# Side chain by side chain: a nanobody for an iron-sulfur cluster assembly accessory protein

The target is an iron-sulfur cluster assembly accessory protein: MLTLTENATLVIKTITGVDGAPEGAGVRISQENPTDPSLAVTTTEAPKPGDQVLEESGARVFLEGNAANTLDDKILDAAVDEQGGVEFLLVPQAGAGPA

The starting nanobody, numbered sequentially along its chain: EVQLVESGGGVVQPGGSLRLSCAASGFKTSSLNMYWYRQAAGIERELIASIGLLGVTFYVDSVKGRFTISRDNSENTMYLQMNSLRAEDTGLYYCAKVRRRGGDGLHLYTGDDLVWGQGTLVTVSS

The predicted pose of the binder on its target:
């Protein structure tokens, strides 16, 4: 199961809790091309049918089926740069490759 | 040029303490997530701790309550305070940060996107 850091929960709550956002908003992670391991991340107002829903301290993450399998052994972290830009980092729980 | 240099490793008895340092150059530690990984012999590197937004920390269960990650922005250095050390904590300890791709928005990074130091060896001898 995907694990969220406290950084990630704070960031997700912030970007999905803006004025006018629906109460059920979250971050959706999907594998749009089944032959491409790339993942897409977007904010959304609700999960799509069949998504795995993760909720931690008010942070919601919706995982499309292929993404849920890919992320089963991962940690989701988040970063905010000096300009306030948000980046999500998928960090392996084990086996990171060094340069 | 971006560099990460770990130090502070050594030999310590079980129950002992060590403090590791990660000196950073070429970027500011204050606004980026930074990570500690460790690697035991014959095992892949494993994430053990991270520090990010306003000093918010994360720890894996095996070190939670024993290790404390911190950073000193005026010295541009991250630290890992290791207490109650056990034999299974033996390994090479690396600090890491996300290699910046540039641009705004929501980006997923992987382990291949991390920038690593050279590592510092910790040996807990029982």
């Amino acid at each position: 199961m995907l694990t969220l850091t406290e950084n990630a929960t704070l960031v997700i709550k912030t970007i999905t809790g803006v004025d006018g956002a629906p109460e059920g908003a979250g971050v959706r992670i999907s594998q749009e091309n089944p032959t491409d391991p790339s993942l897409a991340v977007t904010t959304t107002e609700a999960p799509k049918p069949g998504d795995q829903v993760l909720e931690e301290s008010g942070a919601r993450v919706f995982l499309e089926g292929n993404a849920a399998n890919t992320l089963d052994d991962k940690i989701l972290d988040a970063a905010v740069d000096e300009q306030g830009g948000v980046e999500f980092l998928l960090v392996p729980q084990a086996g990171a490759g060094p340069a | 040029e971006v560099q990460l240099v770990e130090s502070g490793g050594g030999v310590v008895q079980p129950g002992g303490s060590l403090r590791l340092s990660c000196a950073a150059s070429g970027f500011k530690t204050s606004s980026l997530n930074m990570y500690w990984y460790r690697q035991a012999a014959g095992i892949e590197r494993e994430l053990i701790a991270s520090i990010g937004l306003l000093g918010v920390t994360f720890y894996v269960d095996s070190v939670k309550g024993r290790f404390t990650i911190s950073r000193d922005n005026s010295e541009n250095t991250m630290y890992l305070q290791m207490n109650s050390l056990r034999a299974e904590d033996t390994g090479l300890y690396y600090c890491a940060k996300v290699r910046r791709r540039g641009g705004d928005g929501l980006h997923l990074y992987t382990g291949d996107d991390l920038v690593w130091g050279q590592g510092t060896l910790v040996t807990v001898s029982s």

Nothing here is measured in a lab: every structure and every effect is a computed prediction.

## 1. K28T and H107Y

Is it true that K28T with H107Y would leave binding unaffected?

Result: Yes, predicted binding is essentially unaffected. Binder position 28, in CDR1, has no lasting target contact with either side chain. In CDR3, Tyr107 gives up histidine's contact with target Glu87, keeps the backbone hydrogen bond to Phe88 and adds one to Val86. The starting sequence remains the working design.

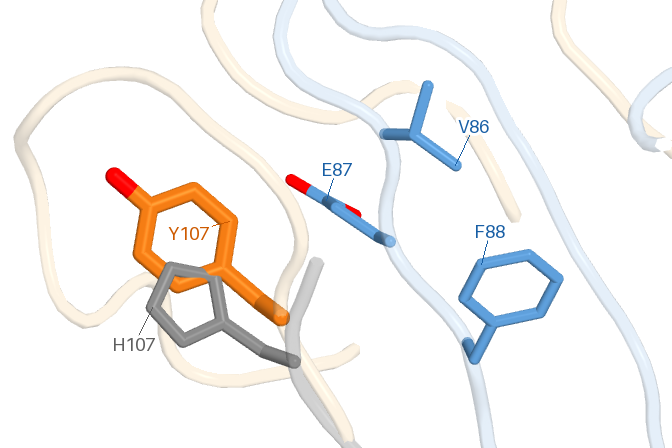
H107Y beside target Val86, Glu87 and Phe88, with the old side chain gray, the new one orange and the target's residues blue. Dashes in these pictures mark polar contacts in a single prediction; the discussion ignores those that don't recur across predictions.

## 2. S31I

Following S31I, how does the binder compare with the working design?

Result: It is predicted to bind comparably. Ser31 in CDR1 only grazes target Val80 and Glu82, while isoleucine rests against Glu82. A hydrophobic group probably earns little beside a charged loop residue, and Ser31 stays.

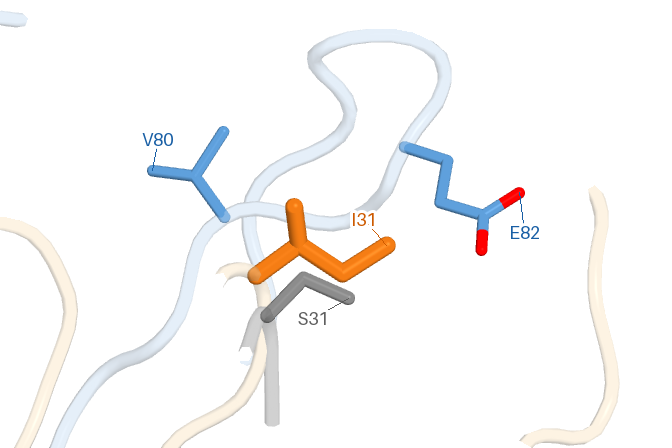
S31I with target Val80 and Glu82.

## 3. L53Q

Would ordering L53Q give us a better binder?

Result: Yes, a better one is predicted. Leu53 in CDR2 lies against target Asn7 and Val80, and its backbone hydrogen-bonds to Asn7. Glutamine trades these contacts for a hydrogen bond to the Val80 backbone, while binder Val56 takes over the bond to Asn7. An amide can satisfy a polar backbone group on a target strand, as leucine's side chain cannot, which plausibly explains the gain. L53Q joins the working design.

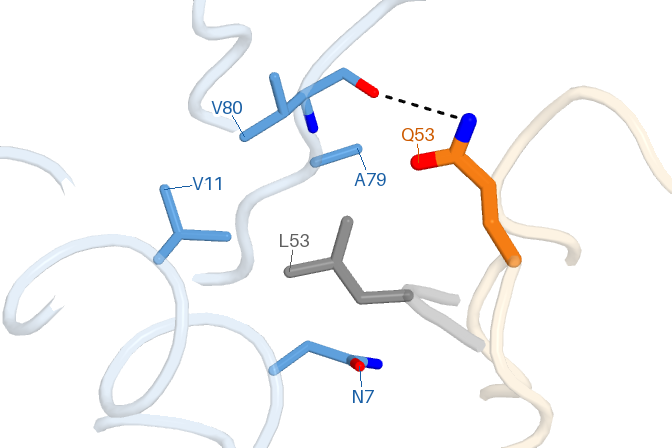
L53Q with target Asn7, Val11, Ala79 and Val80.

## 4. T57K

Would T57K leave binding as it is?

Result: Yes, the prediction is essentially unchanged. Thr57 in CDR2 brushes target Glu6, so a salt bridge from lysine is conceivable, but Lys57 finds no steady partner. The substitution is set aside.

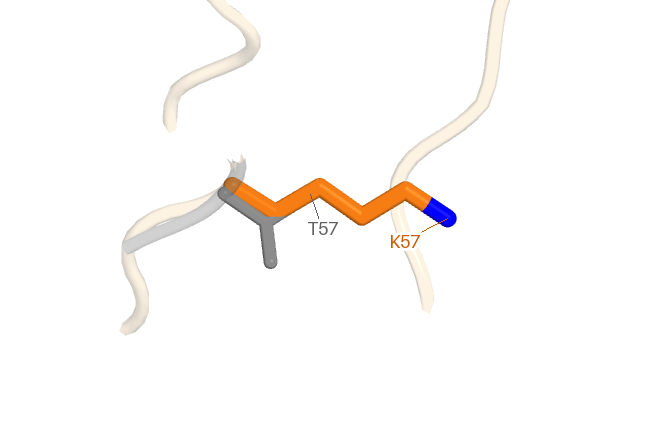
T57K, with no target residue close enough to draw.

## 5. R101K

How does the R101K candidate measure up to the working design?

Result: Its modelled binding is comparable. Neither arginine nor lysine holds a target contact at this CDR3 position, and the positive charge is preserved. Arg101 stays.

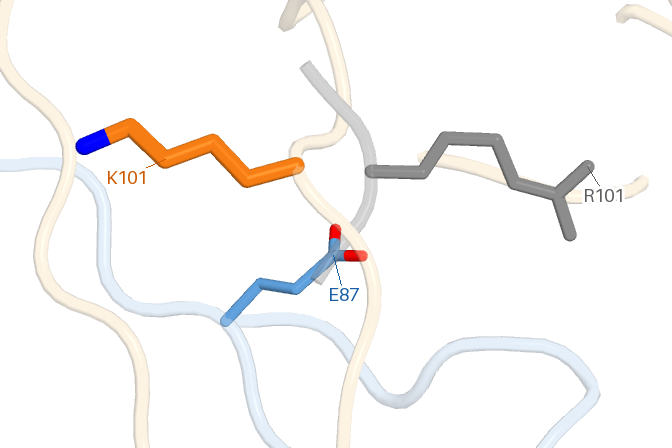
R101K with target Glu87.

## 6. Y109A

Would choosing Y109A get us a better binder?

Result: No, the prediction is for an equivalent one. Tyr109 in CDR3 leans on target Glu87 and Leu89 while its backbone pairs with Phe88 and Leu90. Alanine loses the Glu87 contact but keeps the rest, suggesting that backbone pairing matters more here than the ring. The working design keeps tyrosine.

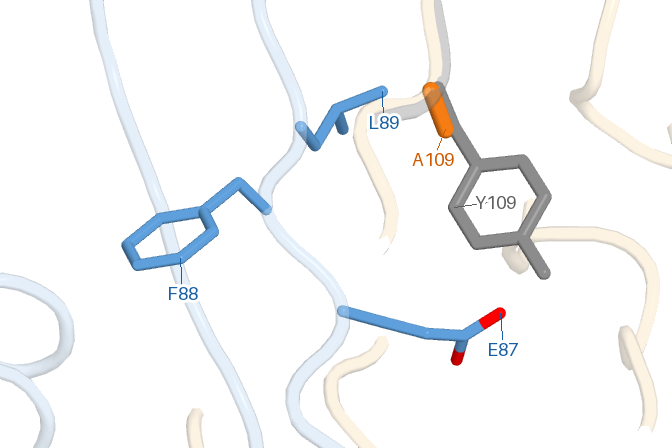
Y109A with target Glu87, Phe88 and Leu89.

## 7. L106V

Is binding indifferent to L106V?

Result: Yes, as computed it hardly moves. Leu106 in CDR3 nestles against target Val41, Thr42 and Phe88. The shorter valine loses Thr42, while binder Leu108 picks up Val41. This largely hydrophobic patch seems to tolerate a smaller side chain, but valine is not adopted.

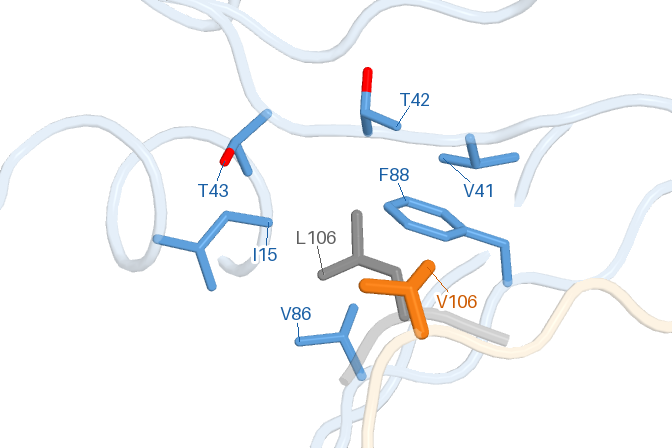
L106V among target Ile15, Val41, Thr42, Val86 and Phe88.

## 8. Y35W and S50P

After Y35W and S50P, how does binding compare with the working design's?

Result: It is predicted to be worse. In CDR1, Trp35 keeps tyrosine's hydrogen bond to target Asp77 and its contact with Leu89, but no longer sits snugly against Asp77. Pro50 in CDR2 now presses on that aspartate, which serine only skimmed.

The binder shifts, losing the hydrogen bonds from its Asn33 to target Asp77 and from its Gln53 to target Val80. The bulkier ring, the rigid proline or both could be responsible. Neither is kept.

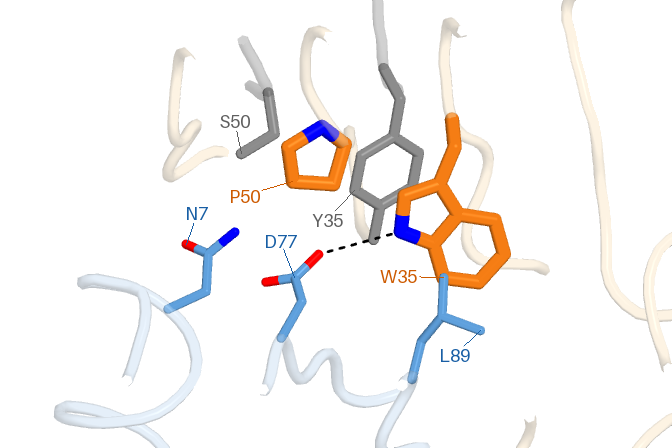
Y35W and S50P with target Asn7, Asp77 and Leu89.

## 9. R101P and L106I

Would ordering R101P with L106I improve on what we have?

Result: No, an equivalent binder is expected. Pro101 makes glancing contact with target Asp81 and Glu87, where arginine had no steady partner. Ile106 retains target Val41 and Phe88 but loses Thr42. This pair alone cannot tell us whether both substitutions are neutral or offset each other. The working design is unchanged.

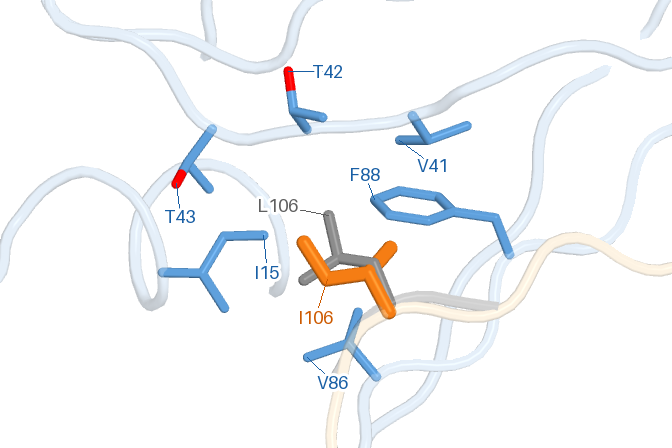
L106I among target Ile15, Val41, Thr42, Val86 and Phe88.

## 10. F58W

Is it true that F58W would make no difference to binding?

Result: Yes, essentially none is predicted. Phe58 in CDR2 covers target Thr3, Thr5 and Ile75. Tryptophan keeps Thr5 and Ile75 but misses Thr3, so the larger ring brings no new partner. Phe58 stays.

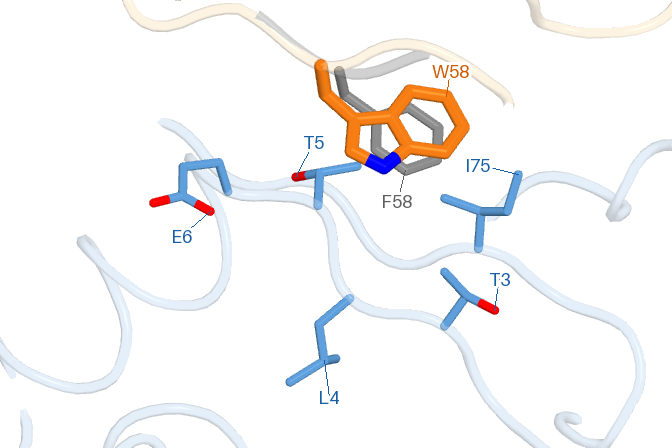
F58W with target Thr3, Thr5 and Ile75 and their neighbors.

## 11. N33K and G103I

With N33K and G103I, where does the candidate stand against the working design?

Result: It is predicted to bind far worse. Asn33 in CDR1 hydrogen-bonds to target Asp77 and the Ala78 backbone, while Gly103 in CDR3 lies just within reach of target Asp81 and Gln83. The candidate cannot be placed reliably on the target, so its new contacts are unknown. Lysine may be too long to replace asparagine's bonds, or isoleucine may hinder a loop shape that glycine allows. Both are dropped.

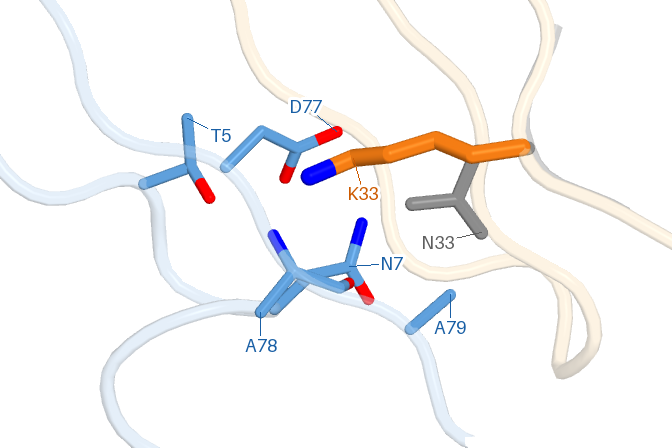
N33K, laid onto the earlier design's pose, with target Thr5, Asn7, Asp77, Ala78 and Ala79.

## 12. L106I

Would L106I on its own give us a better binder?

Result: Yes, predicted binding improves. Ile106 meets the same target residues as leucine, namely Val41, Thr42 and Phe88, so its different branching may simply fit the patch better. Binder Glu46 gains target Ala94 and binder Leu108 gains target Val41, but both did so with valine, to no benefit. Comparison with candidate 9 suggests that R101P masked the gain there. L106I is carried forward.

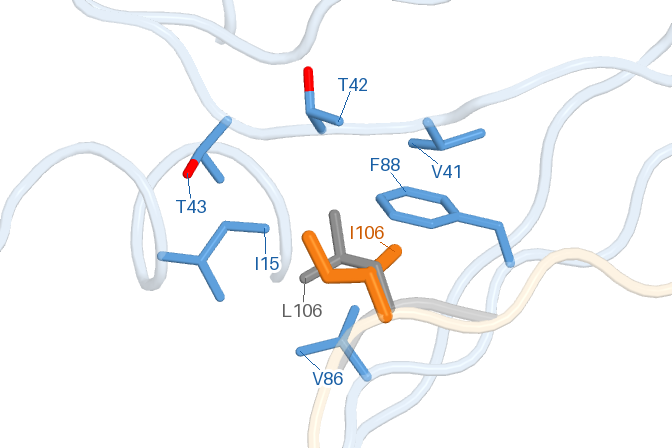
L106I with target Ile15, Val41, Thr42, Val86 and Phe88.

## 13. T29F and L32Y

Would T29F with L32Y leave binding unaffected?

Result: No, binding is predicted to rise. Neither CDR1 position has a steady target contact before or after, so contacts do not explain the gain. The aromatic side chains might support the loop that carries binder Asn33, but their separate effects are unknown. Both enter the working design.

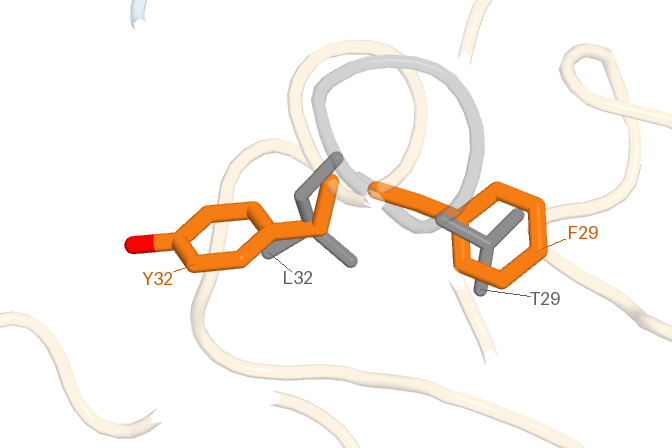
T29F and L32Y, with no target residue close enough to draw.

## 14. Y109I

Following Y109I, how does the binder compare with the working design?

Result: Its predicted binding is far worse. Ile109 keeps the backbone bonds to target Phe88 and Leu90, still touches Glu87 and adds Leu89. Elsewhere, binder Tyr35 trades close contact with target Asp77 and Leu89 for Val91, binder Val56 loses its bond to target Asn7, and new framework contacts appear.

Alanine was tolerated earlier, so the missing ring is an unlikely cause. Isoleucine's branch near the backbone may disturb the surrounding fit, though the contacts do not fully explain so large a drop. Tyr109 stays.

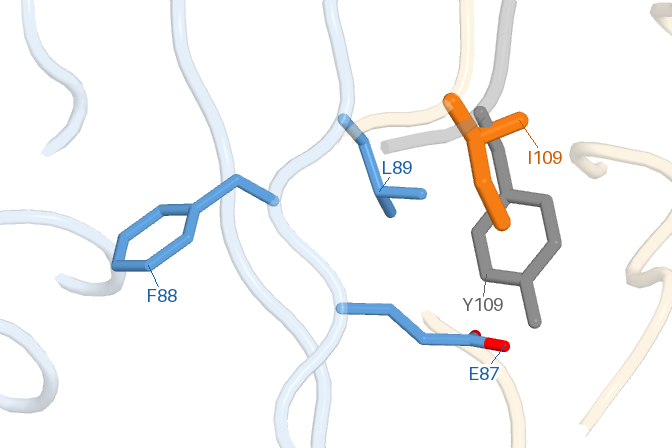
Y109I with target Glu87, Phe88 and Leu89.

## 15. S50T and G52N

Would ordering S50T with G52N get us a better binder?

Result: No, a far worse one is predicted. In CDR2, Thr50 remains at the fringe of target Asp77, like serine. Asn52 settles against target Asn7 and hydrogen-bonds to it, where glycine hardly made contact. Meanwhile binder Gln53 and Val56 lose their bonds to target Val80 and Asn7, and binder Arg100 leaves target Asp81. The new bond seems a poor trade, and the pair is rejected.

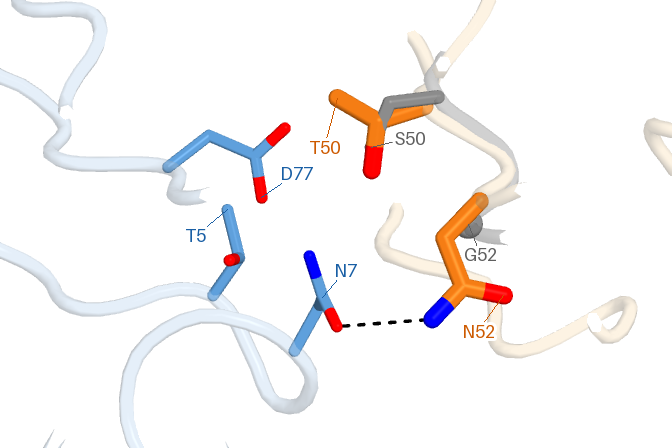
G52N and S50T with target Thr5, Asn7 and Asp77.

## 16. G52N

Is it true that G52N alone would leave binding unaffected?

Result: No, predicted binding drops sharply. Asn52 again engages target Asn7, and binder Gln53 and Val56 again lose their hydrogen bonds. G52N is therefore enough to do the damage without S50T. Glycine, having no side chain, probably lets CDR2 sit close to the target helix carrying Asn7. Gly52 stays.

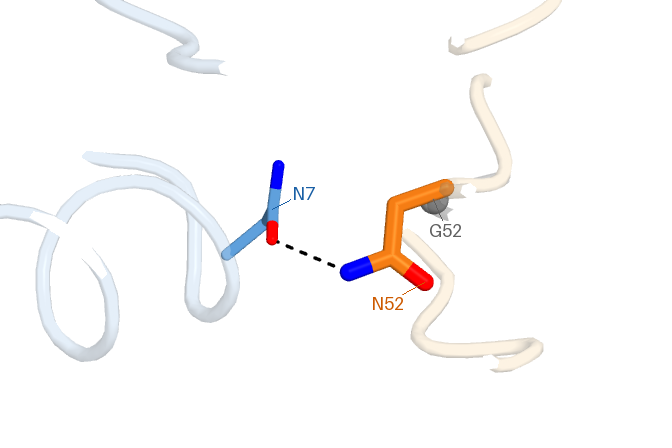
G52N with target Asn7.

## 17. D104R

How does the D104R candidate fare against the working design?

Result: It is predicted to bind better. Asp104 in CDR3 has no steady target contact, and arginine only brushes target Gln83, so direct contacts explain little. Swapping a negative charge for a positive one may suit the target's acidic stretch of Asp81, Glu82 and Glu87. D104R joins the working design.

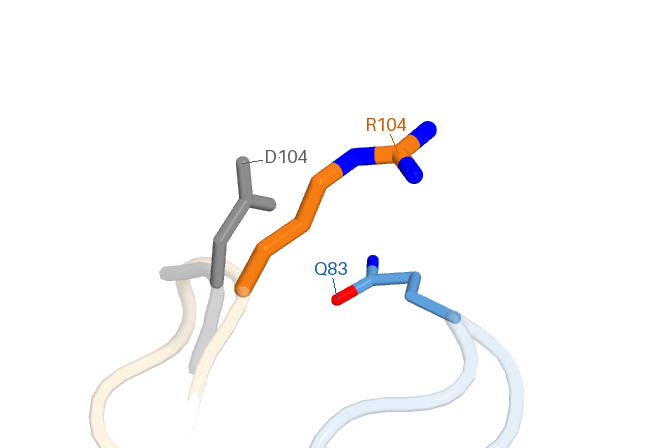
D104R with target Gln83.

## 18. Y35I

Would Y35I give us a better binder than we have now?

Result: No, a worse one is expected. Tyr35 hydrogen-bonds to target Asp77 and lies against both it and Leu89. Isoleucine has no hydroxyl and scarcely reaches Leu89, and binder Val98 also loses target Glu87 and Leu89. A new salt bridge from binder Arg101 to Glu87 apparently cannot compensate. Tyr35 stays.

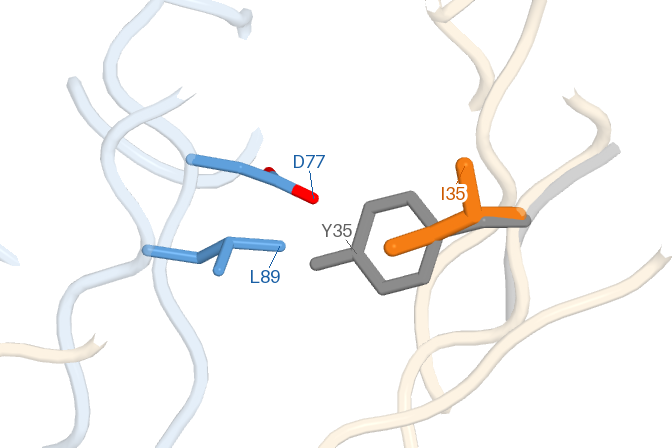
Y35I with target Asp77 and Leu89.

## 19. Q53R

Would binding stay the same with Q53R?

Result: No, it is predicted to drop. Arginine loses glutamine's hydrogen bond to the target's Val80 backbone and only skims Val80 and Glu82. Binder Lys28 and Ser31 also lose touch with target Glu82. As with leucine, the missing bond is the likely weakness, and a positive charge does not make up for it. Gln53 stays.

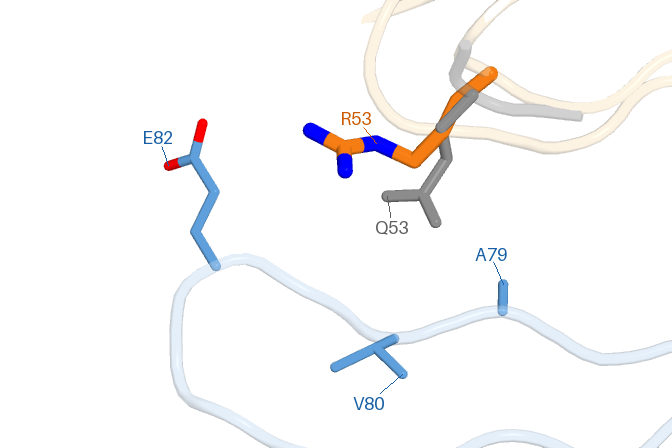
Q53R with target Ala79, Val80 and Glu82.

## What this target wants

The best design overall is candidate 17, carrying T29F, L32Y, L53Q, D104R and L106I. Its interface is modelled with confidence, and it is predicted to bind far better than the start.

Its sequence is: EVQLVESGGGVVQPGGSLRLSCAASGFKFSSYNMYWYRQAAGIERELIASIGQLGVTFYVDSVKGRFTISRDNSENTMYLQMNSLRAEDTGLYYCAKVRRRGGRGIHLYTGDDLVWGQGTLVTVSS

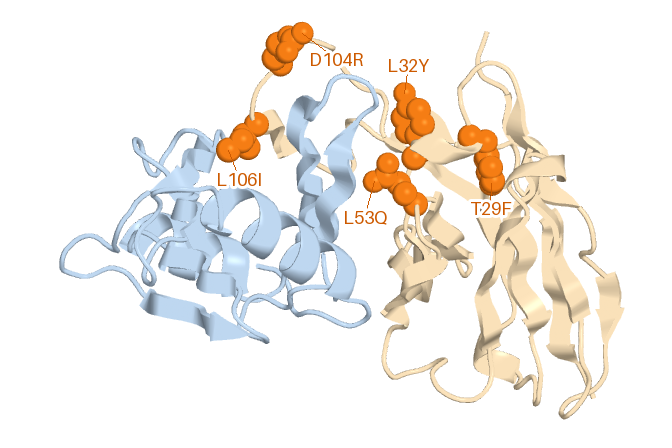
The whole final complex, with the target pale blue, the binder pale orange and side chains that differ from the start as orange spheres.

The predictions favor a CDR3 whose backbone, at Gly105, His107 and Tyr109, pairs with the target strand from Val86 to Leu90. Alongside it, hydrophobic Ile106 and Leu108 cover the patch around target Val41 and Phe88, with isoleucine preferred over leucine or valine at 106. Facing the target's acidic residues, binder Lys28 and Arg100 form salt bridges to Glu82 and Glu87, and arginine is favored over aspartate at binder position 104.

On the target strand from Asp77 to Val80, the predictions favor well-placed, uncharged hydrogen-bonding side chains: binder Asn33, Tyr35 and Gln53. Nearby, the binder's aromatic Phe58 covers target Thr5 and Ile75. Binder Phe29 and Tyr32 are favored as a pair, despite having no steady contact.

The substitutions they disfavor are asparagine in place of binder Gly52, isoleucine at 35 or 109, arginine at 53, and the pairs Y35W with S50P and N33K with G103I. Several of these add a contact and still lower predicted binding, so the favored designs are those that leave the hydrogen bonds of CDR1 and CDR2 to target Asn7, Asp77 and Val80 intact.